Mutations in a minibinder designed against ribosomal protein uL22

Target, bacterial large ribosomal subunit protein uL22: MLKESKCQVKFIRQSPYKVRFVLDSVRGKKVNYALSSLNFSNKKAAVFIQKALNSAVSNFSQANENFDSDLLYVKEAFVDEGPKIKRFRPRAMGRASKILKRTSHLTVVVGEKGK

Starting binder: PSPLERALAATVRAVRRDTDRSIFRAALRIVEVHDEDETEENERLFLRAVRIFYRALREHRRRRHHQ

Here is the predicted structure of the unmutated complex.
């Protein structure tokens, strides 16, 4: 029986390009493989993707009575642009620049492979 | 050499070893190094590293599909 669960993590404070770059490396992989690979990093994109995957697995387990976690895989994964956040950063010579920090909305869909 | 230049060299080595885990860890490292210092020079190196990574990933997926 094929089922899937979705998770969105919104307002991630990292550019969509960087999140998408890491996400392309996990798309289609088994969830346990992706989580173990991401666990070696405690930095921004890895943490957010781990959070999304863990939440999607939790959602899957709540909707499904019995499943094999070894068969869960990243069925779909994509990033949308979120709102930009204005920041001011001091620069040399007393100058301050406006920085528009990009944010991201991450969506992952996990499913169980037939085997 | 800068931290990003070291990460790029490691990415090239990981691609040559053609192991899935090494390639993934290299992608994370590239993002991490760029997050620490987003100068214009590091942006160029980051984009170059991304191109190398995607070339390697495409080749890796091709071999995996061969089975």
């Amino acid at each position: 029986m094929l089922k899937e669960s979705k998770c969105q993590v919104k307002f991630i404070r990292q550019s969509p390009y960087k999140v998408r770059f890491v996400l392309d490396s996990v798309r289609g992989k088994k969830v346990n493989y992706a989580l173990s690979s991401l666990n070696f990093s405690n930095k921004k994109a890895a943490v957010f993707i781990q959070k999304a995957l863990n939440s999607a697995v939790s959602n899957f387990s709540q909707a499904n009575e019995n499943f094999d976690s070894d068969l869960l895989y990243v069925k779909e994964a994509f990033v949308d642009e979120g709102p930009k956040i204005k920041r001011f950063r001091p620069r040399a010579m007393g100058r301050a620049s406006k920085i528009l920090k990009r944010t991201s909305h991450l969506t992952v869909v996990v499913g169980e492979k037939g085997k | 050499p800068s931290p990003l230049e070291r990460a790029l060299a490691a990415t090239v080595r990981a691609v040559r070893r053609d192991t899935d885990r090494s390639i993934f860890r290299a992608a994370l490292r590239i993002v991490e190094v760029h997050d620490e210092d987003e100068t214009e020079e590091n942006e160029r190196l980051f984009l170059r590293a991304v191109r190398i990574f995607y070339r390697a990933l495409r080749e890796h997926r091709r071999r995996r599909h061969h089975q």

All structures and effects described here were predicted by computation at the binding interface, and none was measured.

The first variant changed the binder's D to A at position 35, F to Y at 53 and Y to H at 54, and was predicted to weaken binding. In the starting design, loop residue D35 hydrogen-bonded to target Q14 and formed a salt bridge with K18. On the binder's third helix, F53 and Y54 lay against target F21, and Y54 hydrogen-bonded to D24. The variant could not be placed reliably, although alanine cannot supply the polar contacts of D35.

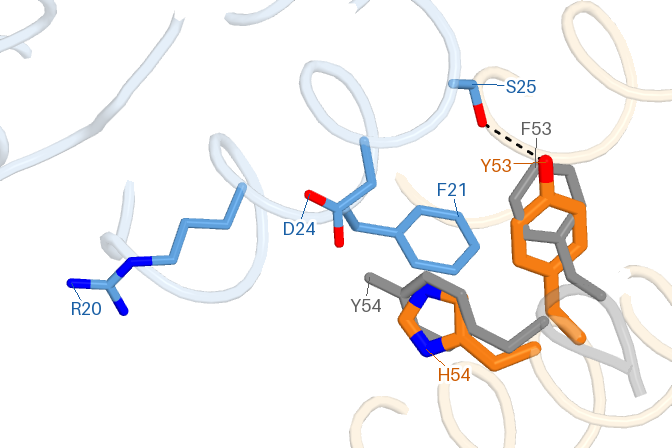
Y to H at 54 and F to Y at 53 near target F21 and D24, with old side chains gray, new ones orange and target residues blue. Only one of the repeated predictions is pictured each time, with dashes for its possible hydrogen bonds; a bond that most other predictions lack is treated as absent in the text.

With E to N at position 32, F to L at 46 and F to I at 53, the modelled interaction got weaker. Binder E32 had hydrogen-bonded to target S41 and rested against K43, while F46 and F53 met target Y17 and F21. The new binding mode was uncertain, but the smaller replacements may have covered these aromatic rings less well.

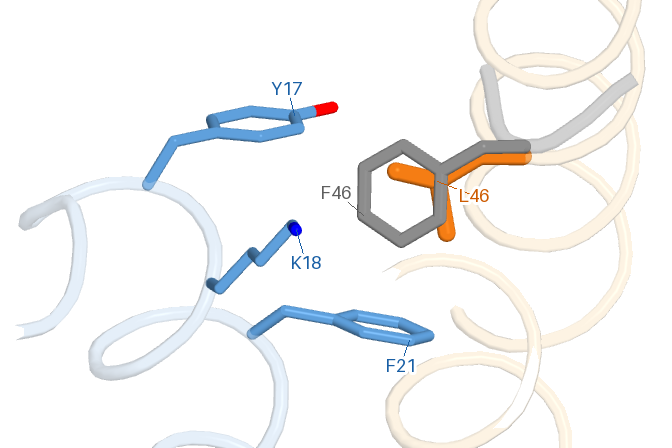
F to L at 46 near target Y17, K18 and F21, with the variant overlaid on the earlier pose.

D to S at position 35, made alone, was disfavored by the calculation and gave no dependable placement. Serine is shorter and uncharged, so the result suggested that the carboxylate reaching target Q14 and K18 helped anchor the binder's loop.

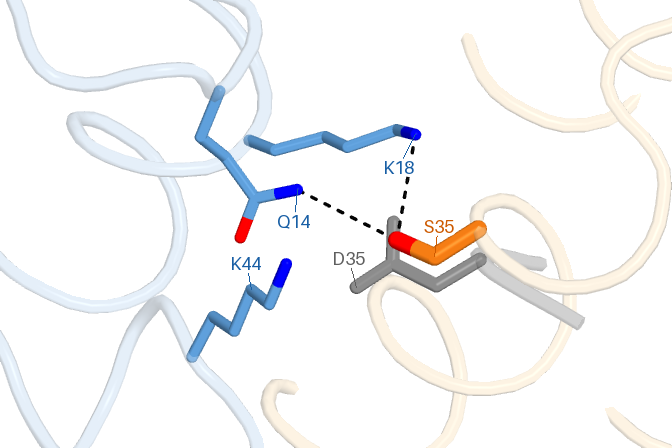
D to S at 35 near target Q14, K18 and K44.

R to E at position 21, V to L at 33 and A to V at 56 were together predicted to strengthen binding. Binder E21 kept the backbone hydrogen bond to target Y33 and also leaned against that residue, whereas positions 33 and 56 had no steady target contact before or after. Binder F24 and L28 gained contacts with target A34 and A45. A more acidic binder might suit this lysine-rich surface, but no mutation was tested separately. This variant became the current lead.

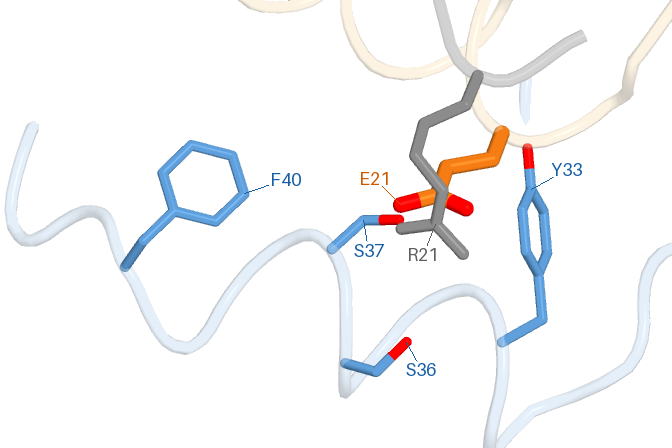
R to E at 21 near target Y33, S37 and F40.

Changing E to I at position 21, E to M at 32 and E to Y at 38 was expected to reduce affinity. In the current lead, these glutamates engaged target Y33, S41 and K18, respectively, the last through a salt bridge. The variant's position was unresolved, though losing their negative charge plausibly lessened attraction to the basic target.

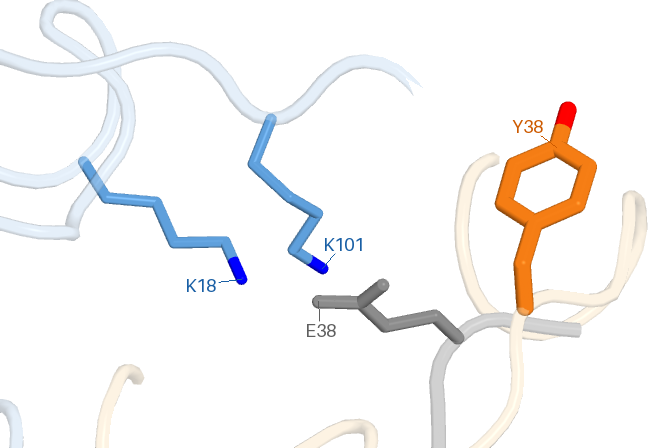
E to Y at 38 near target K18 and K101, with the variant superimposed on the earlier pose.

The next variant carried H to F at position 34, D to E at 37 and R to E at 48, and the modelled interaction got much stronger. Binder H34 had touched and hydrogen-bonded to target K18, and F34 held a backbone hydrogen bond to it. E37 only grazed target R89, and position 48 stayed off the interface. Elsewhere, binder E43 gained contact with target Y17 and a salt bridge with R102, while D20 lost its bridge to K29. The new bridge and added negative charge may have contributed, though no single mutation could be credited. All were carried into the current lead.

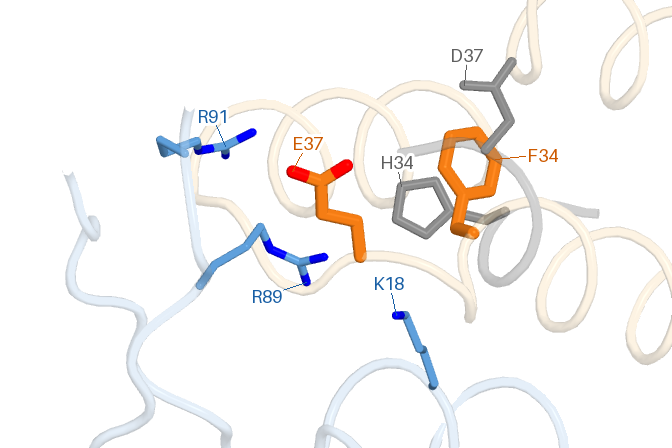
H to F at 34 and D to E at 37 near target K18, R89 and R91.

F to L at position 34, E to Q at 37 and E to P at 43 were predicted to diminish binding sharply. No trustworthy arrangement emerged. Proline cannot reproduce the salt bridge from binder E43 to target R102 and might have distorted the third helix, but the other mutations could also have mattered.

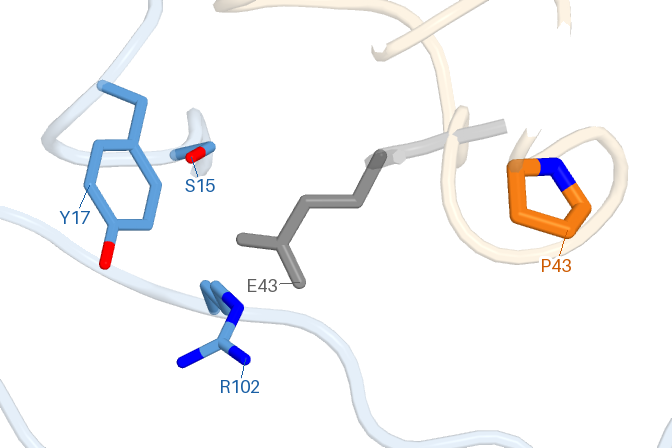
E to P at 43 near target S15, Y17 and R102, with the variant overlaid on the earlier pose.

L to F at position 4 was strongly disfavored by the calculation. Neither side chain at this site in the binder's first helix made steady contact with the target, so the interface offered no explanation.

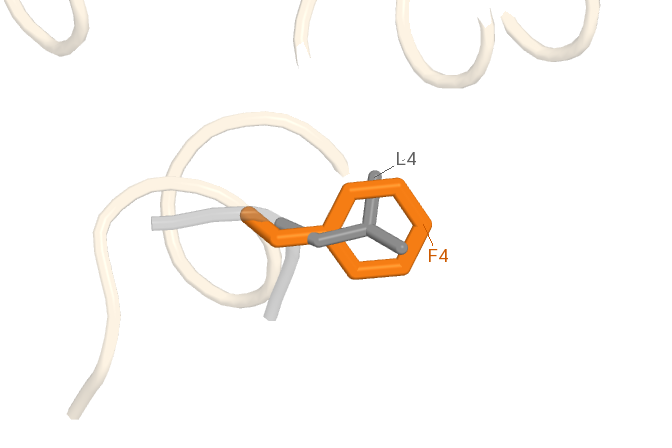
L to F at 4, with no target residue close enough to draw.

The modelled interaction got much weaker with E to R at position 21, F to Y at 34 and L to V at 47. Binder R21, like E21, only brushed target Y33 and F40. Y34 rested against target K18 without the backbone hydrogen bond, and V47 still met Y17, although binder E43 no longer did. These losses, or the restored positive charge, may have been responsible.

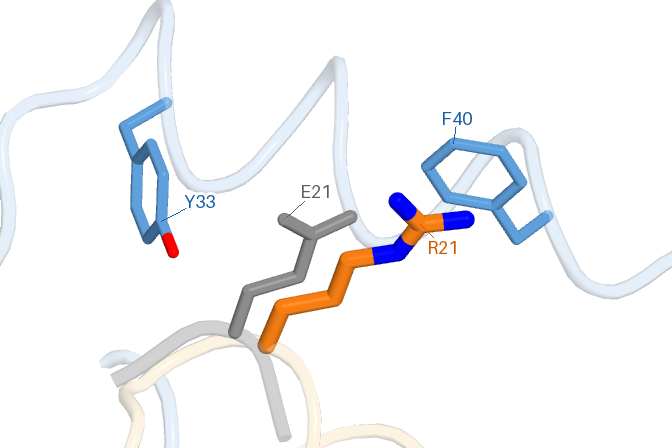
E to R at 21 near target Y33 and F40.

On its own, E to K at position 32 was expected to reduce affinity greatly. The lysine still lay against target K43, but lost the hydrogen bond to S41 and brought like charges together. Since the earlier variants with neutral N or M here were also disfavored, this target loop appeared to prefer an acidic partner.

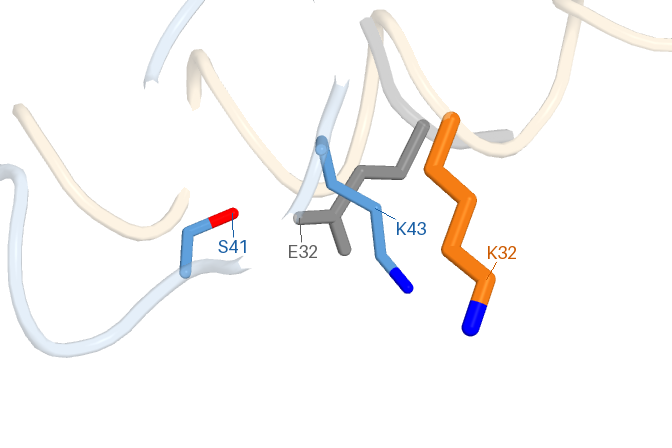
E to K at 32 near target S41 and K43.

A to G at position 27, F to G at 34 and E to D at 36 were predicted to weaken binding considerably. Binder A27 had touched target F21 and F34 had bonded to K18 through the backbone, while E36 lacked a steady partner. The variant could not be positioned with confidence. Glycine removes nonpolar surface and tends to destabilize helices, so the second helix may have loosened.

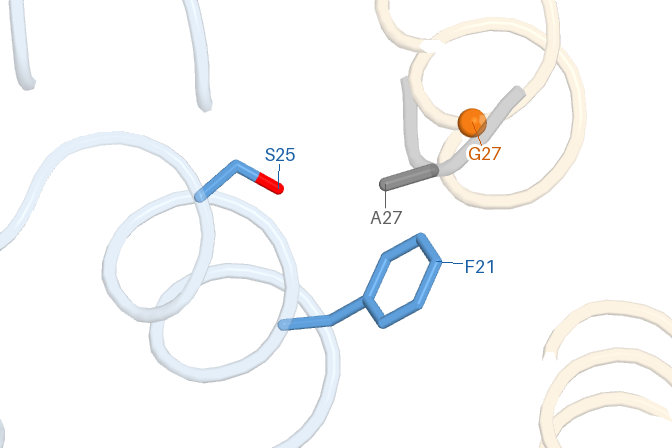
A to G at 27 near target F21 and S25.

A to V at position 10 was predicted to boost binding. This first-helix site made no steady target contact with either residue, yet binder E38 exchanged its salt bridge with target K18 for bridges with K44 and K101. Binder E43 gained a hydrogen bond to target S15, and D20 lost a backbone bond to Y33. The effect was presumably indirect, perhaps through the fit between the binder's helices. V10 was kept in the current lead.

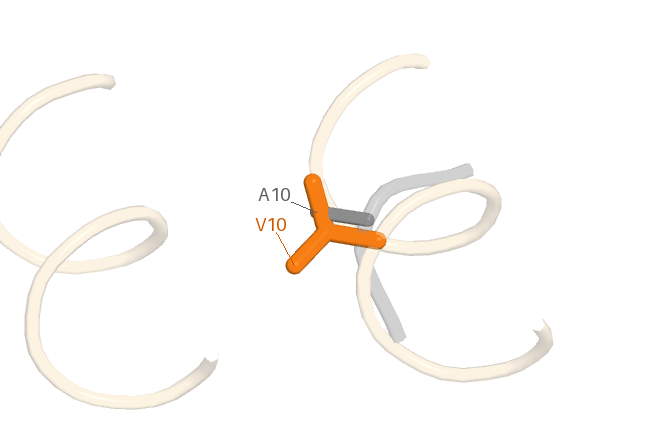
A to V at 10, with no target residue within drawing range.

The calculation heavily disfavored I to M at position 23, R to K at 25 and E to Q at 37. Binder M23 skimmed target S25 much as I23 had, but K25 lost the arginine's contact with target F40, and Q37 lost a marginal one with K18. The E32 hydrogen bond to target S41 and the E38 bridge to K44 also disappeared, apparently outweighing a recovered bridge from binder D20 to target K29.

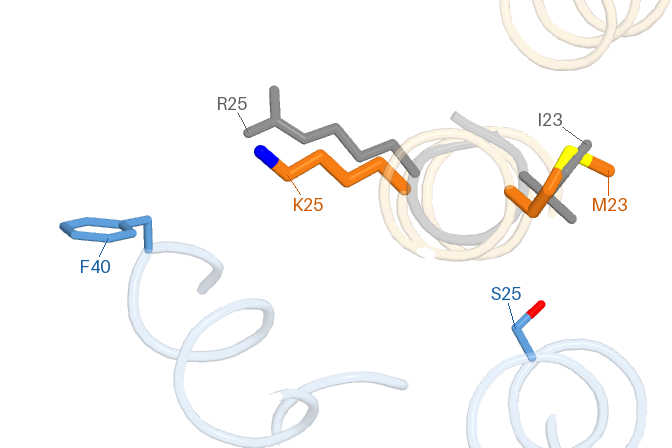
I to M at 23 and R to K at 25 near target S25 and F40.

F to L at position 24, D to N at 35 and E to A at 38 were expected to reduce affinity substantially. Binder F24 had nestled among target S25, V26, Y33, S37 and L38, whereas L24 found no steady partner. The binder shifted, and its loop gave up the salt bridges to target K18, K44 and K101, with N35 forming a backbone hydrogen bond to R87 instead. Changing the hydrophobic anchor and the acidic loop together probably displaced it.

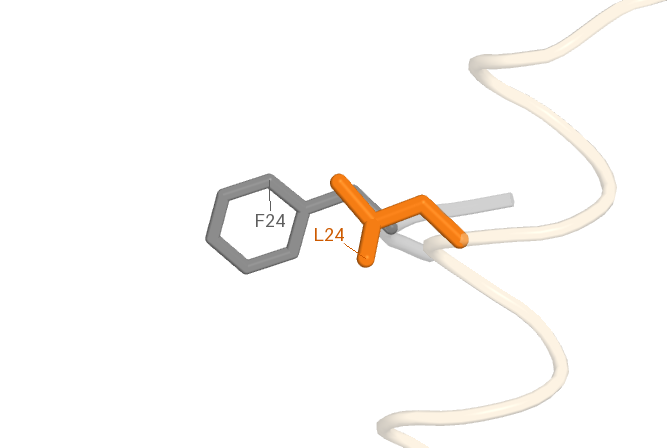
F to L at 24, with the old binder overlaid on the new pose and no target residue close enough to draw.

Combining F to L at position 24 with V to A at 50 and F to Y at 53 made the modelled interaction weaker. Here binder L24 kept the phenylalanine's contacts except target Y33, suggesting that leucine alone had not caused the preceding shift. A50 and Y53 still met target F21, and Y53 added a hydrogen bond to S25, while binder E43 lost its bond to S15. The smaller side chains at 24 and 50 may have filled the interface less completely.

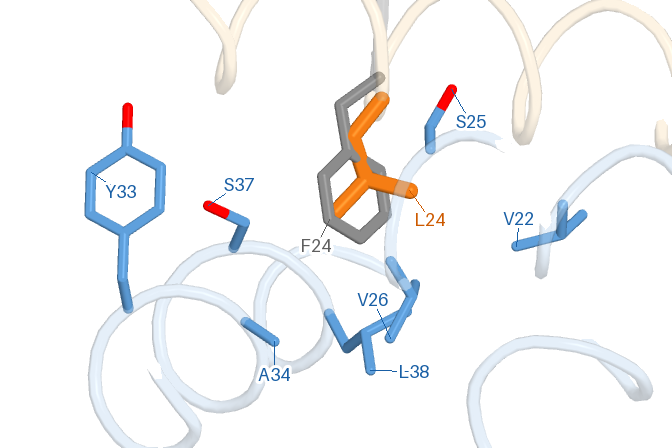
F to L at 24 among target V22, S25, V26, Y33, S37 and L38.

I to T at position 23, R to I at 25 and A to H at 27 were predicted to diminish binding markedly. Binder T23 and I25 no longer reached target S25 and F40, respectively, while H27 touched both F21 and S25. Binder E38 lost its bridges to target K44 and K101, possibly because histidine needed more room than alanine and altered how the binder sat.

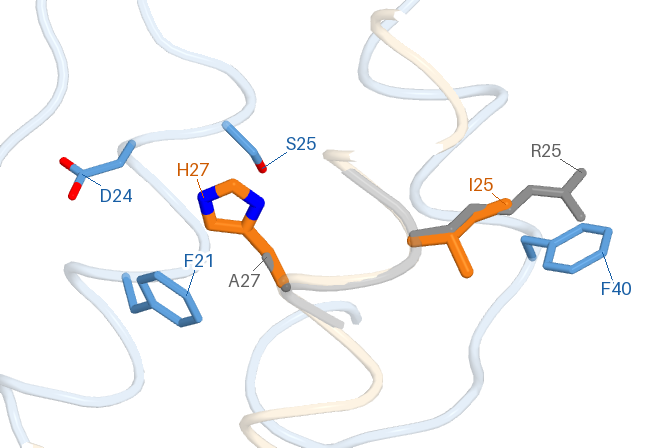
A to H at 27 and R to I at 25 near target F21, S25 and F40.

V to W at position 31 was disfavored by the calculation. Where valine had touched target K18, tryptophan also reached V19, V22, A45, F48 and I49 and hydrogen-bonded to Q14. However, binder D35 and E38 lost their salt bridges to target K18 and K44. The broader hydrophobic contact apparently did not compensate for disturbing the acidic loop.

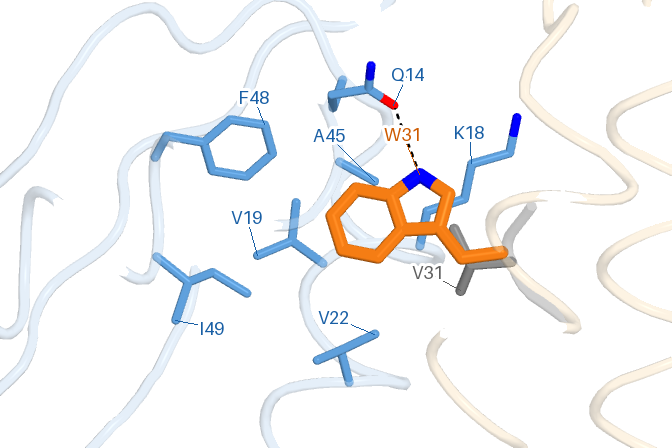
V to W at 31 among target Q14, K18, V22, F48 and I49.

The best design overall retained V10, E21, L33, F34, E37, E48 and V56. It had a confidently modelled interface and was predicted to bind much more strongly than the starting binder.

Final binder: PSPLERALAVTVRAVRRDTDESIFRAALRIVELFDEEETEENERLFLEAVRIFYRVLREHRRRRHHQ

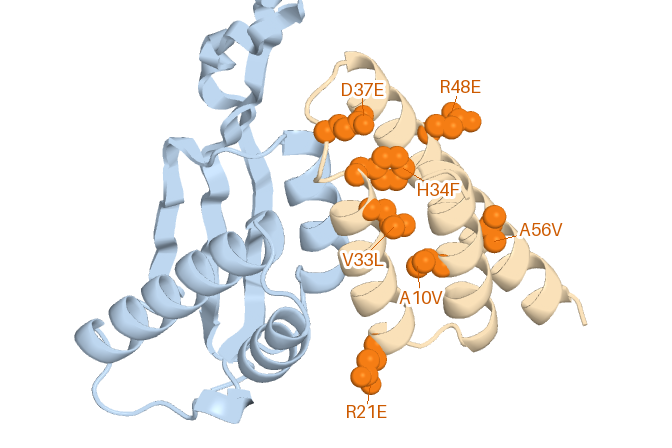
The final complex, with the target pale blue, the binder pale orange and side chains that differ from the start as orange spheres.

For this target, the predictions favored a hydrophobic face bordered by acidic residues. Binder F24 lay against target V26, Y33 and L38, and L28 against V22. Binder A27, I30, F46, V50, F53 and Y54 surrounded target F21, while F46 and L47 covered Y17. At the edges, the calculations favored carboxylates at binder position 32 for target S41 and K43, 35 for Q14 and K18, 38 for K44 and K101, and 43 for S15 and R102. The evidence was most direct at 32 and 35, where single mutations were tested.

The predictions argued against positive charge at binder position 32, loss of the acid at 35 and tryptophan at 31. Less directly, they disfavored smaller hydrophobic side chains at 24, 46 and 50, replacement of A27 or R25, and glycine or proline in the contacting helices. Positions away from the target also mattered, with valine favored at 10 and phenylalanine disfavored at 4.